The target is an SCP2 domain-containing protein from Pancrustacea.

Target sequence: MLLVSVTILQLKNIESKVFAKIEGFLSEELVEKTRAVYAFDVTGDESGKWYLDLKNGSGACGRGDPPVAADATFSMNSSNFFKMFSGSLKPTTAFMTGKMKLSGDMGKAMKLEKLMGKLKSKL

Starting minibinder sequence: SEFERLMEELLDAMKRGEPPQVIGSIVERLRPFMSPRVYDRVMLLAAMVVNGKEAEEVEEELFSDEDEEDDEIIAYLIRKLREMAAQ

This is the structural model for those sequences.
């Protein structure tokens, strides 16, 4: 019971861990290169909304809706979200294969994949 | 060969402006003929084409990484995209 409960809580918090790590890499340089606001609508048992603001100031990310309108919104289930940010599923692959729905500016959405690749290599 | 047939199918679908899921399914059928790295790069190329990017921009994006030589598959696709633009 306790061990299973800890494992479930760890899985339920992986989205928070992903965005906490992204927060550590925010900078004015990243904002200048991106100039986009992203929203993530994750479905499933641990559903939630998250944002990544790479358009204003030195950037921000967190739970909930973005403080300004998103340029691109990604919708996917928790499993595909985890695969995407763990590196086993690329965002463009998820989009092209129907595992992720994209609304908004596709060009700015594609910019996120390139940027995430560079961030992962520094992580 | 099956690989050549699928590559022609991919290029034809791109030329016709087929939906992302159609083009993506063709790339998934090509997966057994590719390393994971090449598969990801072909999928990125396809996504850029679906987004209306020109061959020169696709080439710049795919060759901006200074790590390794690209696969012949990527070079072939970019050459074909340039040929399609010249028609």
């Amino acid at each position: 019971m306790l061990l299973v409960s800890v494992t479930i809580l760890q899985l339920k918090n992986i989205e928070s861990k992903v965005f906490a790590k992204i927060e550590g890499f925010l900078s004015e340089e990243l904002v200048e290169k991106t100039r986009a606001v992203y929203a993530f609508d994750v479905t499933g048992d641990e559903s939630g909304k998250w944002y990544l603001d790479l358009k204003n100031g030195s950037g921000a990310c967190g739970r909930g809706d973005p403080p300004v309108a998103a340029d691109a919104t990604f919708s996917m289930n928790s499993s595909n979200f985890f695969k995407m940010f763990s590196g086993s599923l690329k965002p463009t692959t998820a989009f092209m294969t129907g595992k992720m729905k994209l609304s908004g500016d596709m060009g700015k959405a594609m910019k996120l994949e390139k940027l995430m690749g560079k961030l992962k290599s520094k992580l | 060969s099956e690989f050549e047939r699928l590559m022609e199918e991919l290029l034809d679908a791109m030329k016709r402006g087929e939906p992302p899921q159609v083009i993506g399914s063709i790339v998934e059928r090509l997966r057994p003929f590719m390393s994971p790295r090449v598969y990801d790069r072909v999928m990125l190329l396809a996504a850029m084409v679906v987004n209306g990017k020109e061959a020169e921009e696709v080439e710049e994006e795919l060759f901006s990484d200074e790590d390794e030589e690209d696969d012949e598959i990527i070079a072939y696709l970019i050459r074909k995209l340039r040929e399609m633009a010249a028609q």

All structures and changes in binding described here were computed, not measured.

## Mutant 1: position 47

The first change was A to F at position 47, in the binder's third helix, where alanine touched the target's T92 and M96. Predicted binding rose, and this mutant became the parent sequence.

The phenylalanine kept both contacts and also reached the target's F95, L102, M106 and M110. Its ring probably filled a hydrophobic hollow that a methyl group had left mostly empty.

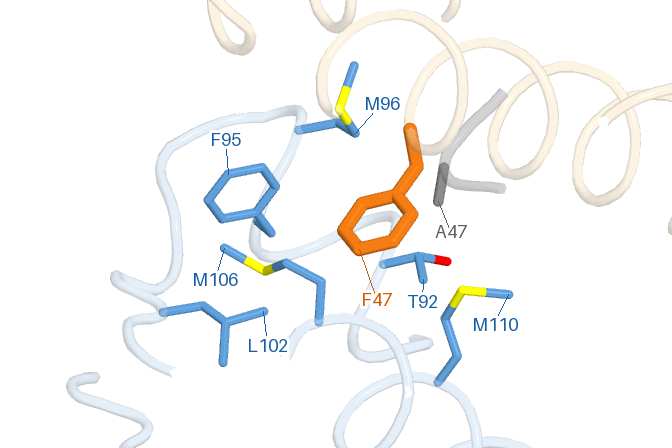
A to F at position 47, with the old side chain in gray, the new one in orange, and target residues T92, F95, M96, L102, M106 and M110 in blue. Dashes in these pictures mark polar contacts in a single prediction; the text goes by what most predictions agree on, which may be fewer bonds.

## Mutant 2: position 46

Next door, the alanine changed in A to G at position 46 only grazed the target's M96. According to the structural model, binding was essentially unaffected, and the parent sequence stood.

Glycine made the same glancing contact, suggesting that the methyl group contributed little.

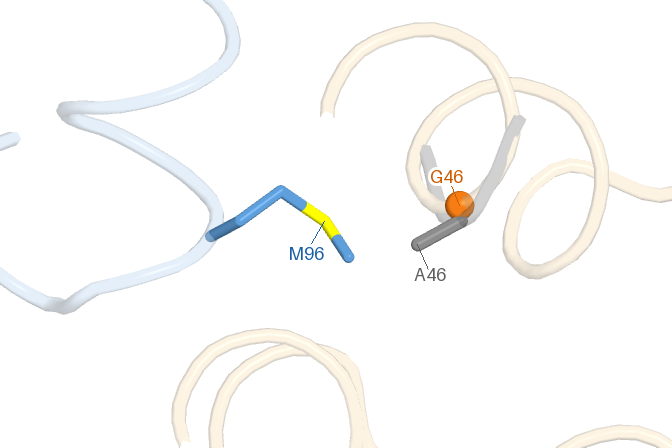
A to G at position 46, beside target M96.

## Mutant 3: position 27

V to I at position 27 altered a second-helix residue with no consistent target contact. Were the binder to take it on, the expected result would be about the same binding, so valine stayed.

Isoleucine did not engage the target either. The binder's Y39 picked up a contact with target T93, to no evident benefit.

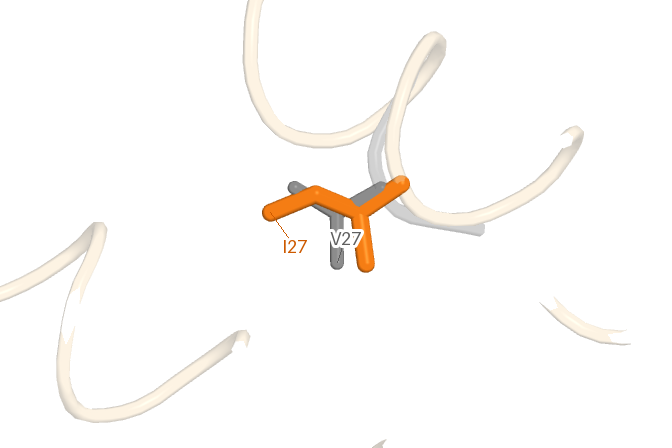
V to I at position 27, with no target residue close enough to draw.

## Mutant 4: position 23

Also in the second helix, I to E at position 23 replaced a side chain that lay against the target's M96. This mutant's predicted grip was far looser than the parent's, and it was set aside.

Glutamate found no lasting partner, and three other binder contacts disappeared: P20 with target F95, E28 with T97, and M43 with M96. A new hydrogen bond from binder D40 to target T93 and a contact from L44 to T92 did not compensate. A charge beside the greasy M96 was probably costly enough to shift how the binder sat.

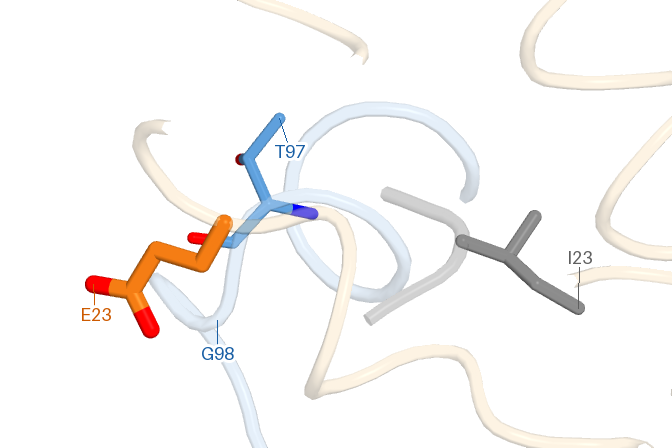
I to E at position 23, with the old binder laid onto the new pose, near target T97 and G98.

## Mutant 5: position 50

The third-helix valine changed in V to M at position 50 also rested on the target's M96. When methionine was introduced, modelled binding held about steady, and the parent sequence was kept.

Methionine preserved that contact, so either nonpolar side chain seemed adequate. Binder Y39 and D40 gained contacts with target T93, and L44 with T92, without a clear payoff.

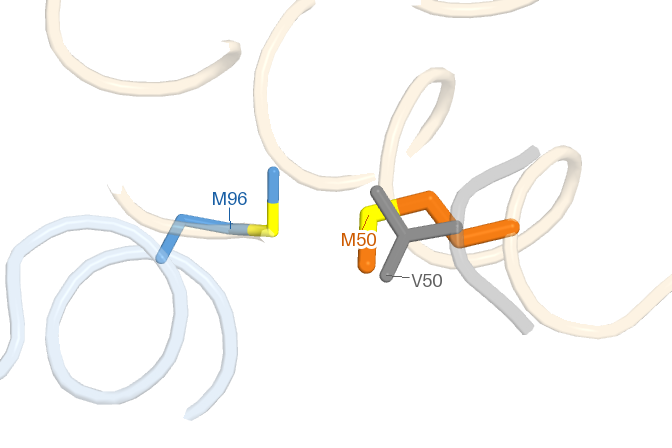
V to M at position 50, against target M96.

## Mutant 6: position 47

F to R at position 47 replaced the ring that touched the target's T92, F95, M96, L102, M106 and M110. Binding dropped sharply in the model, and phenylalanine was retained.

Arginine formed a salt bridge with target E113 but lost L102 and M106. The ion pair apparently could not repay the loss of packing and the cost of bringing a charge into nonpolar surroundings.

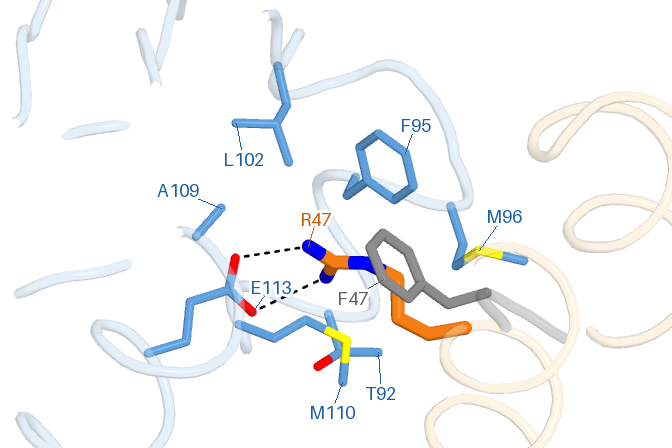
F to R at position 47, among target T92, F95, M96, L102, A109, M110 and E113.

## Mutant 7: position 53

K to Y at position 53 fell in the loop after the third helix, where lysine had no persistent contact with the target. According to the structural model, binding increased greatly. This mutant, carrying F47 and Y53, became the parent sequence.

Tyrosine hydrogen-bonded to the backbone of target G107 and leaned against M110. Glycine, lacking a side chain, tends to leave the backbone accessible, and tyrosine was probably well suited to reach it while covering the nearby methionine.

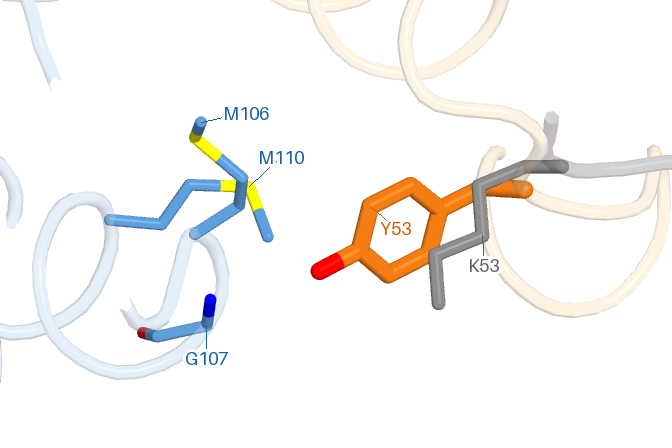
K to Y at position 53, near target M106, G107 and M110.

## Mutant 8: position 46

A to G at position 46 was made again on the new parent, where alanine still just brushed the target's M96. The expected result was no real change in binding, and alanine remained.

The faint contact survived with glycine, again suggesting little role for this side chain.

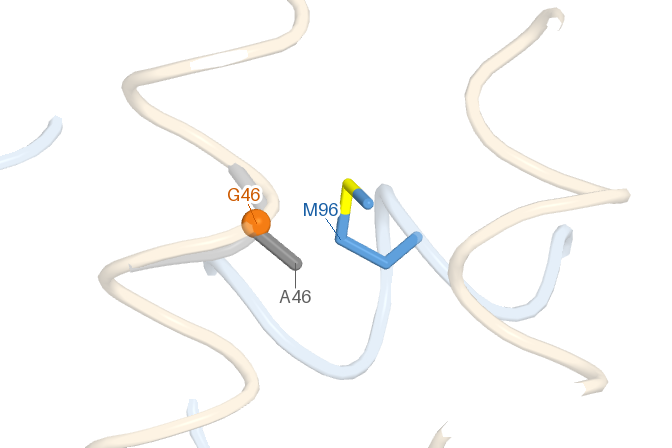
A to G at position 46, next to target M96.

## Mutant 9: position 47

F to A at position 47 exchanged the ring, seated in the hydrophobic patch around target F95 and L102, for the original alanine, now with Y53 present. The modelled grip was much looser, and the change was not kept.

Alanine reached only the target's T92 and M96. Evidently the tyrosine could not stand in for the packing at position 47.

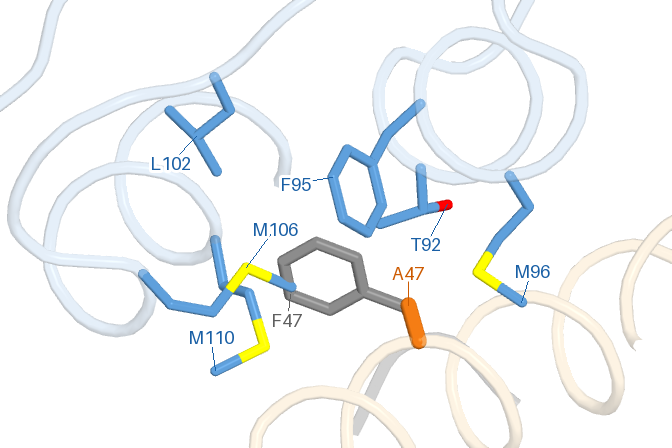
F to A at position 47, facing target T92, F95, M96, L102, M106 and M110.

## Mutant 10: position 20

P to A at position 20 changed a second-helix proline that touched the target's F95 and M96. With alanine in the parent sequence, predicted binding held roughly level, so proline stayed.

Alanine kept both contacts, implying that a small nonpolar side chain was enough.

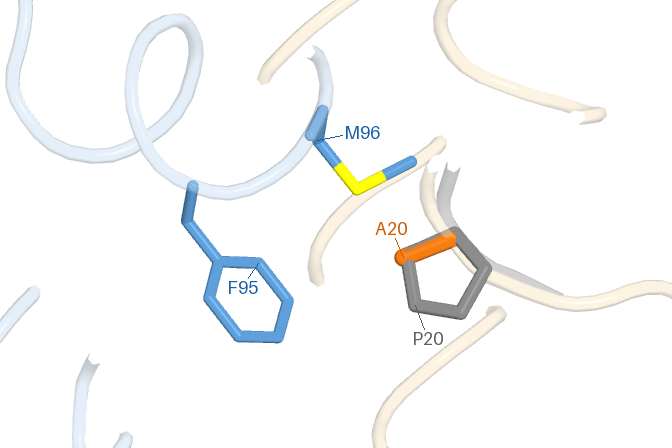
P to A at position 20, beside target F95 and M96.

## Mutant 11: position 58

V to I at position 58 was tried in the fourth helix, where valine made no regular target contact. Computed binding stayed about where it was, as did the parent sequence.

Isoleucine made none either, so its extra carbon presumably added nothing to the interface.

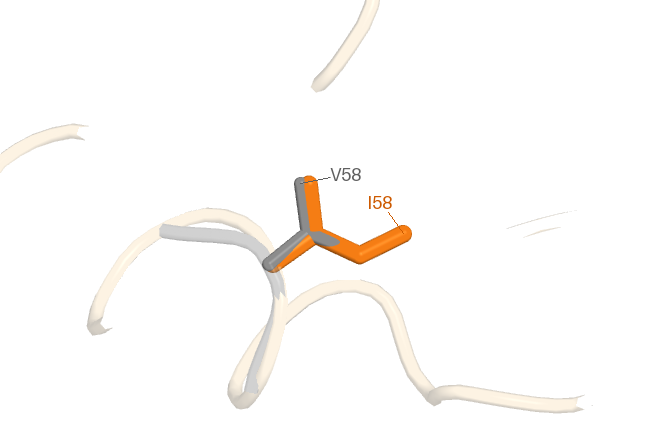
V to I at position 58, with no target residue near enough to show.

## Mutant 12: position 27

V to I at position 27 was repeated with Y53 present, the valine still lacking a stable target contact. The model showed binding largely unaffected, and the change was not adopted.

As before, isoleucine did not engage the target.

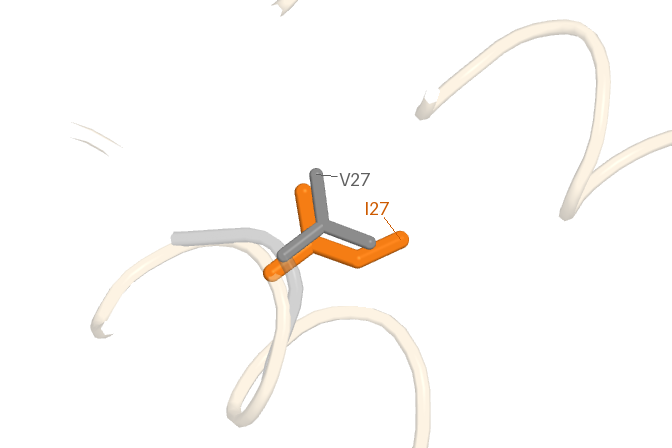
V to I at position 27, with no target residue in drawing range.

## Mutant 13: position 47

F to M at position 47 put a flexible nonpolar chain where the ring had spanned the target patch from T92 to M110. Were the binder to take it on, the predicted result would be a large loss of binding, so phenylalanine stayed.

Methionine kept all the ring's partners except target L102. Binder V50 also lost target M96, while M43 gained T92. Hydrophobicity alone was apparently insufficient: of the residues tried here, only phenylalanine touched L102, and its broad, rigid shape probably filled the hollow best.

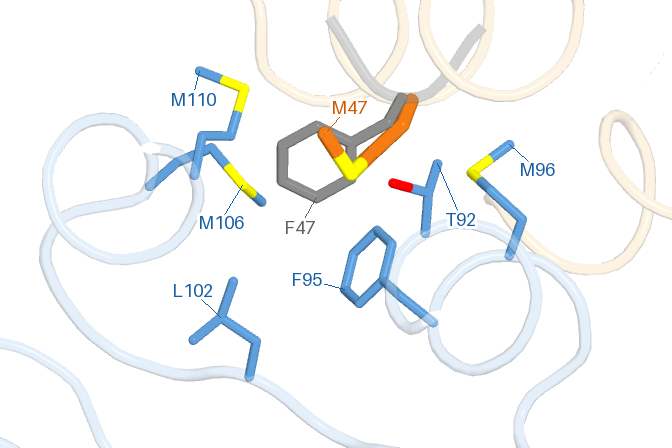
F to M at position 47, among target T92, F95, M96, L102, M106 and M110.

## Mutant 14: position 65

D to N at position 65 neutralized a loop residue that had no sustained target contact. The mutant's predicted grip was neither clearly tighter nor looser, and aspartate was kept.

Asparagine found no partner either, suggesting that the negative charge mattered little.

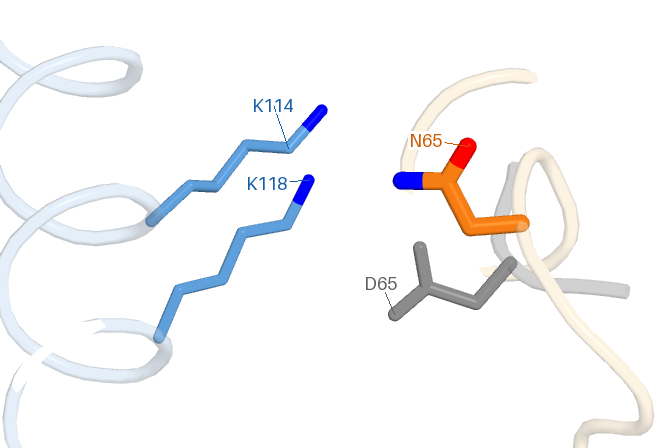
D to N at position 65, with target K114 and K118 nearby.

## Mutant 15: position 65

D to R at position 65 reversed the charge of the same unengaged aspartate. When it was introduced, modelled binding held about steady, leaving the parent sequence in place.

Arginine also formed no lasting contact. With negative, neutral and positive side chains faring alike, this position probably lay outside the working interface.

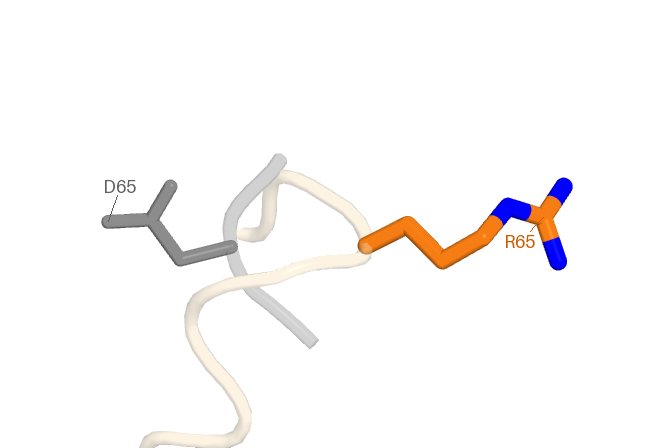
D to R at position 65, with the old binder laid onto the new pose and no target residue close enough to draw.

## Mutant 16: position 53

Y to A at position 53 replaced the side chain that hydrogen-bonded to the target's G107 backbone and touched M110. Predicted binding dropped, and tyrosine was retained.

Alanine, like the original lysine, made no dependable contact. The earlier gain therefore likely came from the tyrosine itself rather than simply from removing lysine, though these mutants did not separate its hydrogen bond from its packing.

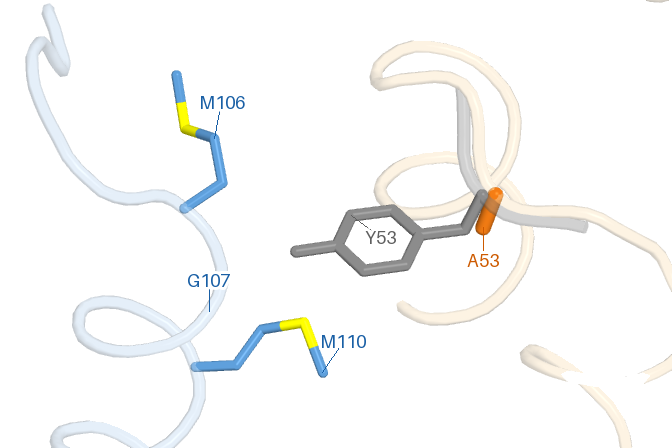
Y to A at position 53, near target M106, G107 and M110.

## The resulting design

The best design carried two changes, A to F at position 47 and K to Y at position 53. It was predicted to bind far better than the starting sequence, with a confidently modelled interface.

Final sequence: SEFERLMEELLDAMKRGEPPQVIGSIVERLRPFMSPRVYDRVMLLAFMVVNGYEAEEVEEELFSDEDEEDDEIIAYLIRKLREMAAQ

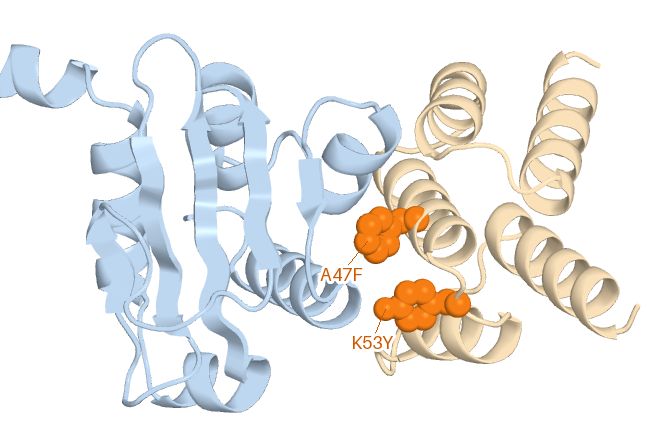
The whole final complex, with the target in pale blue, the binder in pale orange, and the side chains that differ from the start as orange spheres.

The predictions favored a binder that covered the target's largely hydrophobic patch of T92, F95, M96, L102, M106 and M110. At binder position 47 they called for a large aromatic side chain, phenylalanine, over alanine, methionine or arginine. At position 53 they preferred tyrosine, which joined a hydrogen bond to the target's G107 backbone with packing against M110. At position 23, nonpolar isoleucine against target M96 was strongly favored over glutamate.

Binder positions 20 and 50 touched the same patch but tolerated the nonpolar alternatives tried, while the changes at 27, 46, 58 and 65 made little difference. Binder E28, Y39, D40, M43, L44, M48 and N51 completed the interface but were never varied. The things to avoid, in these predictions, were losing either aromatic ring and placing a charge against the hydrophobic patch, even one that gained a salt bridge.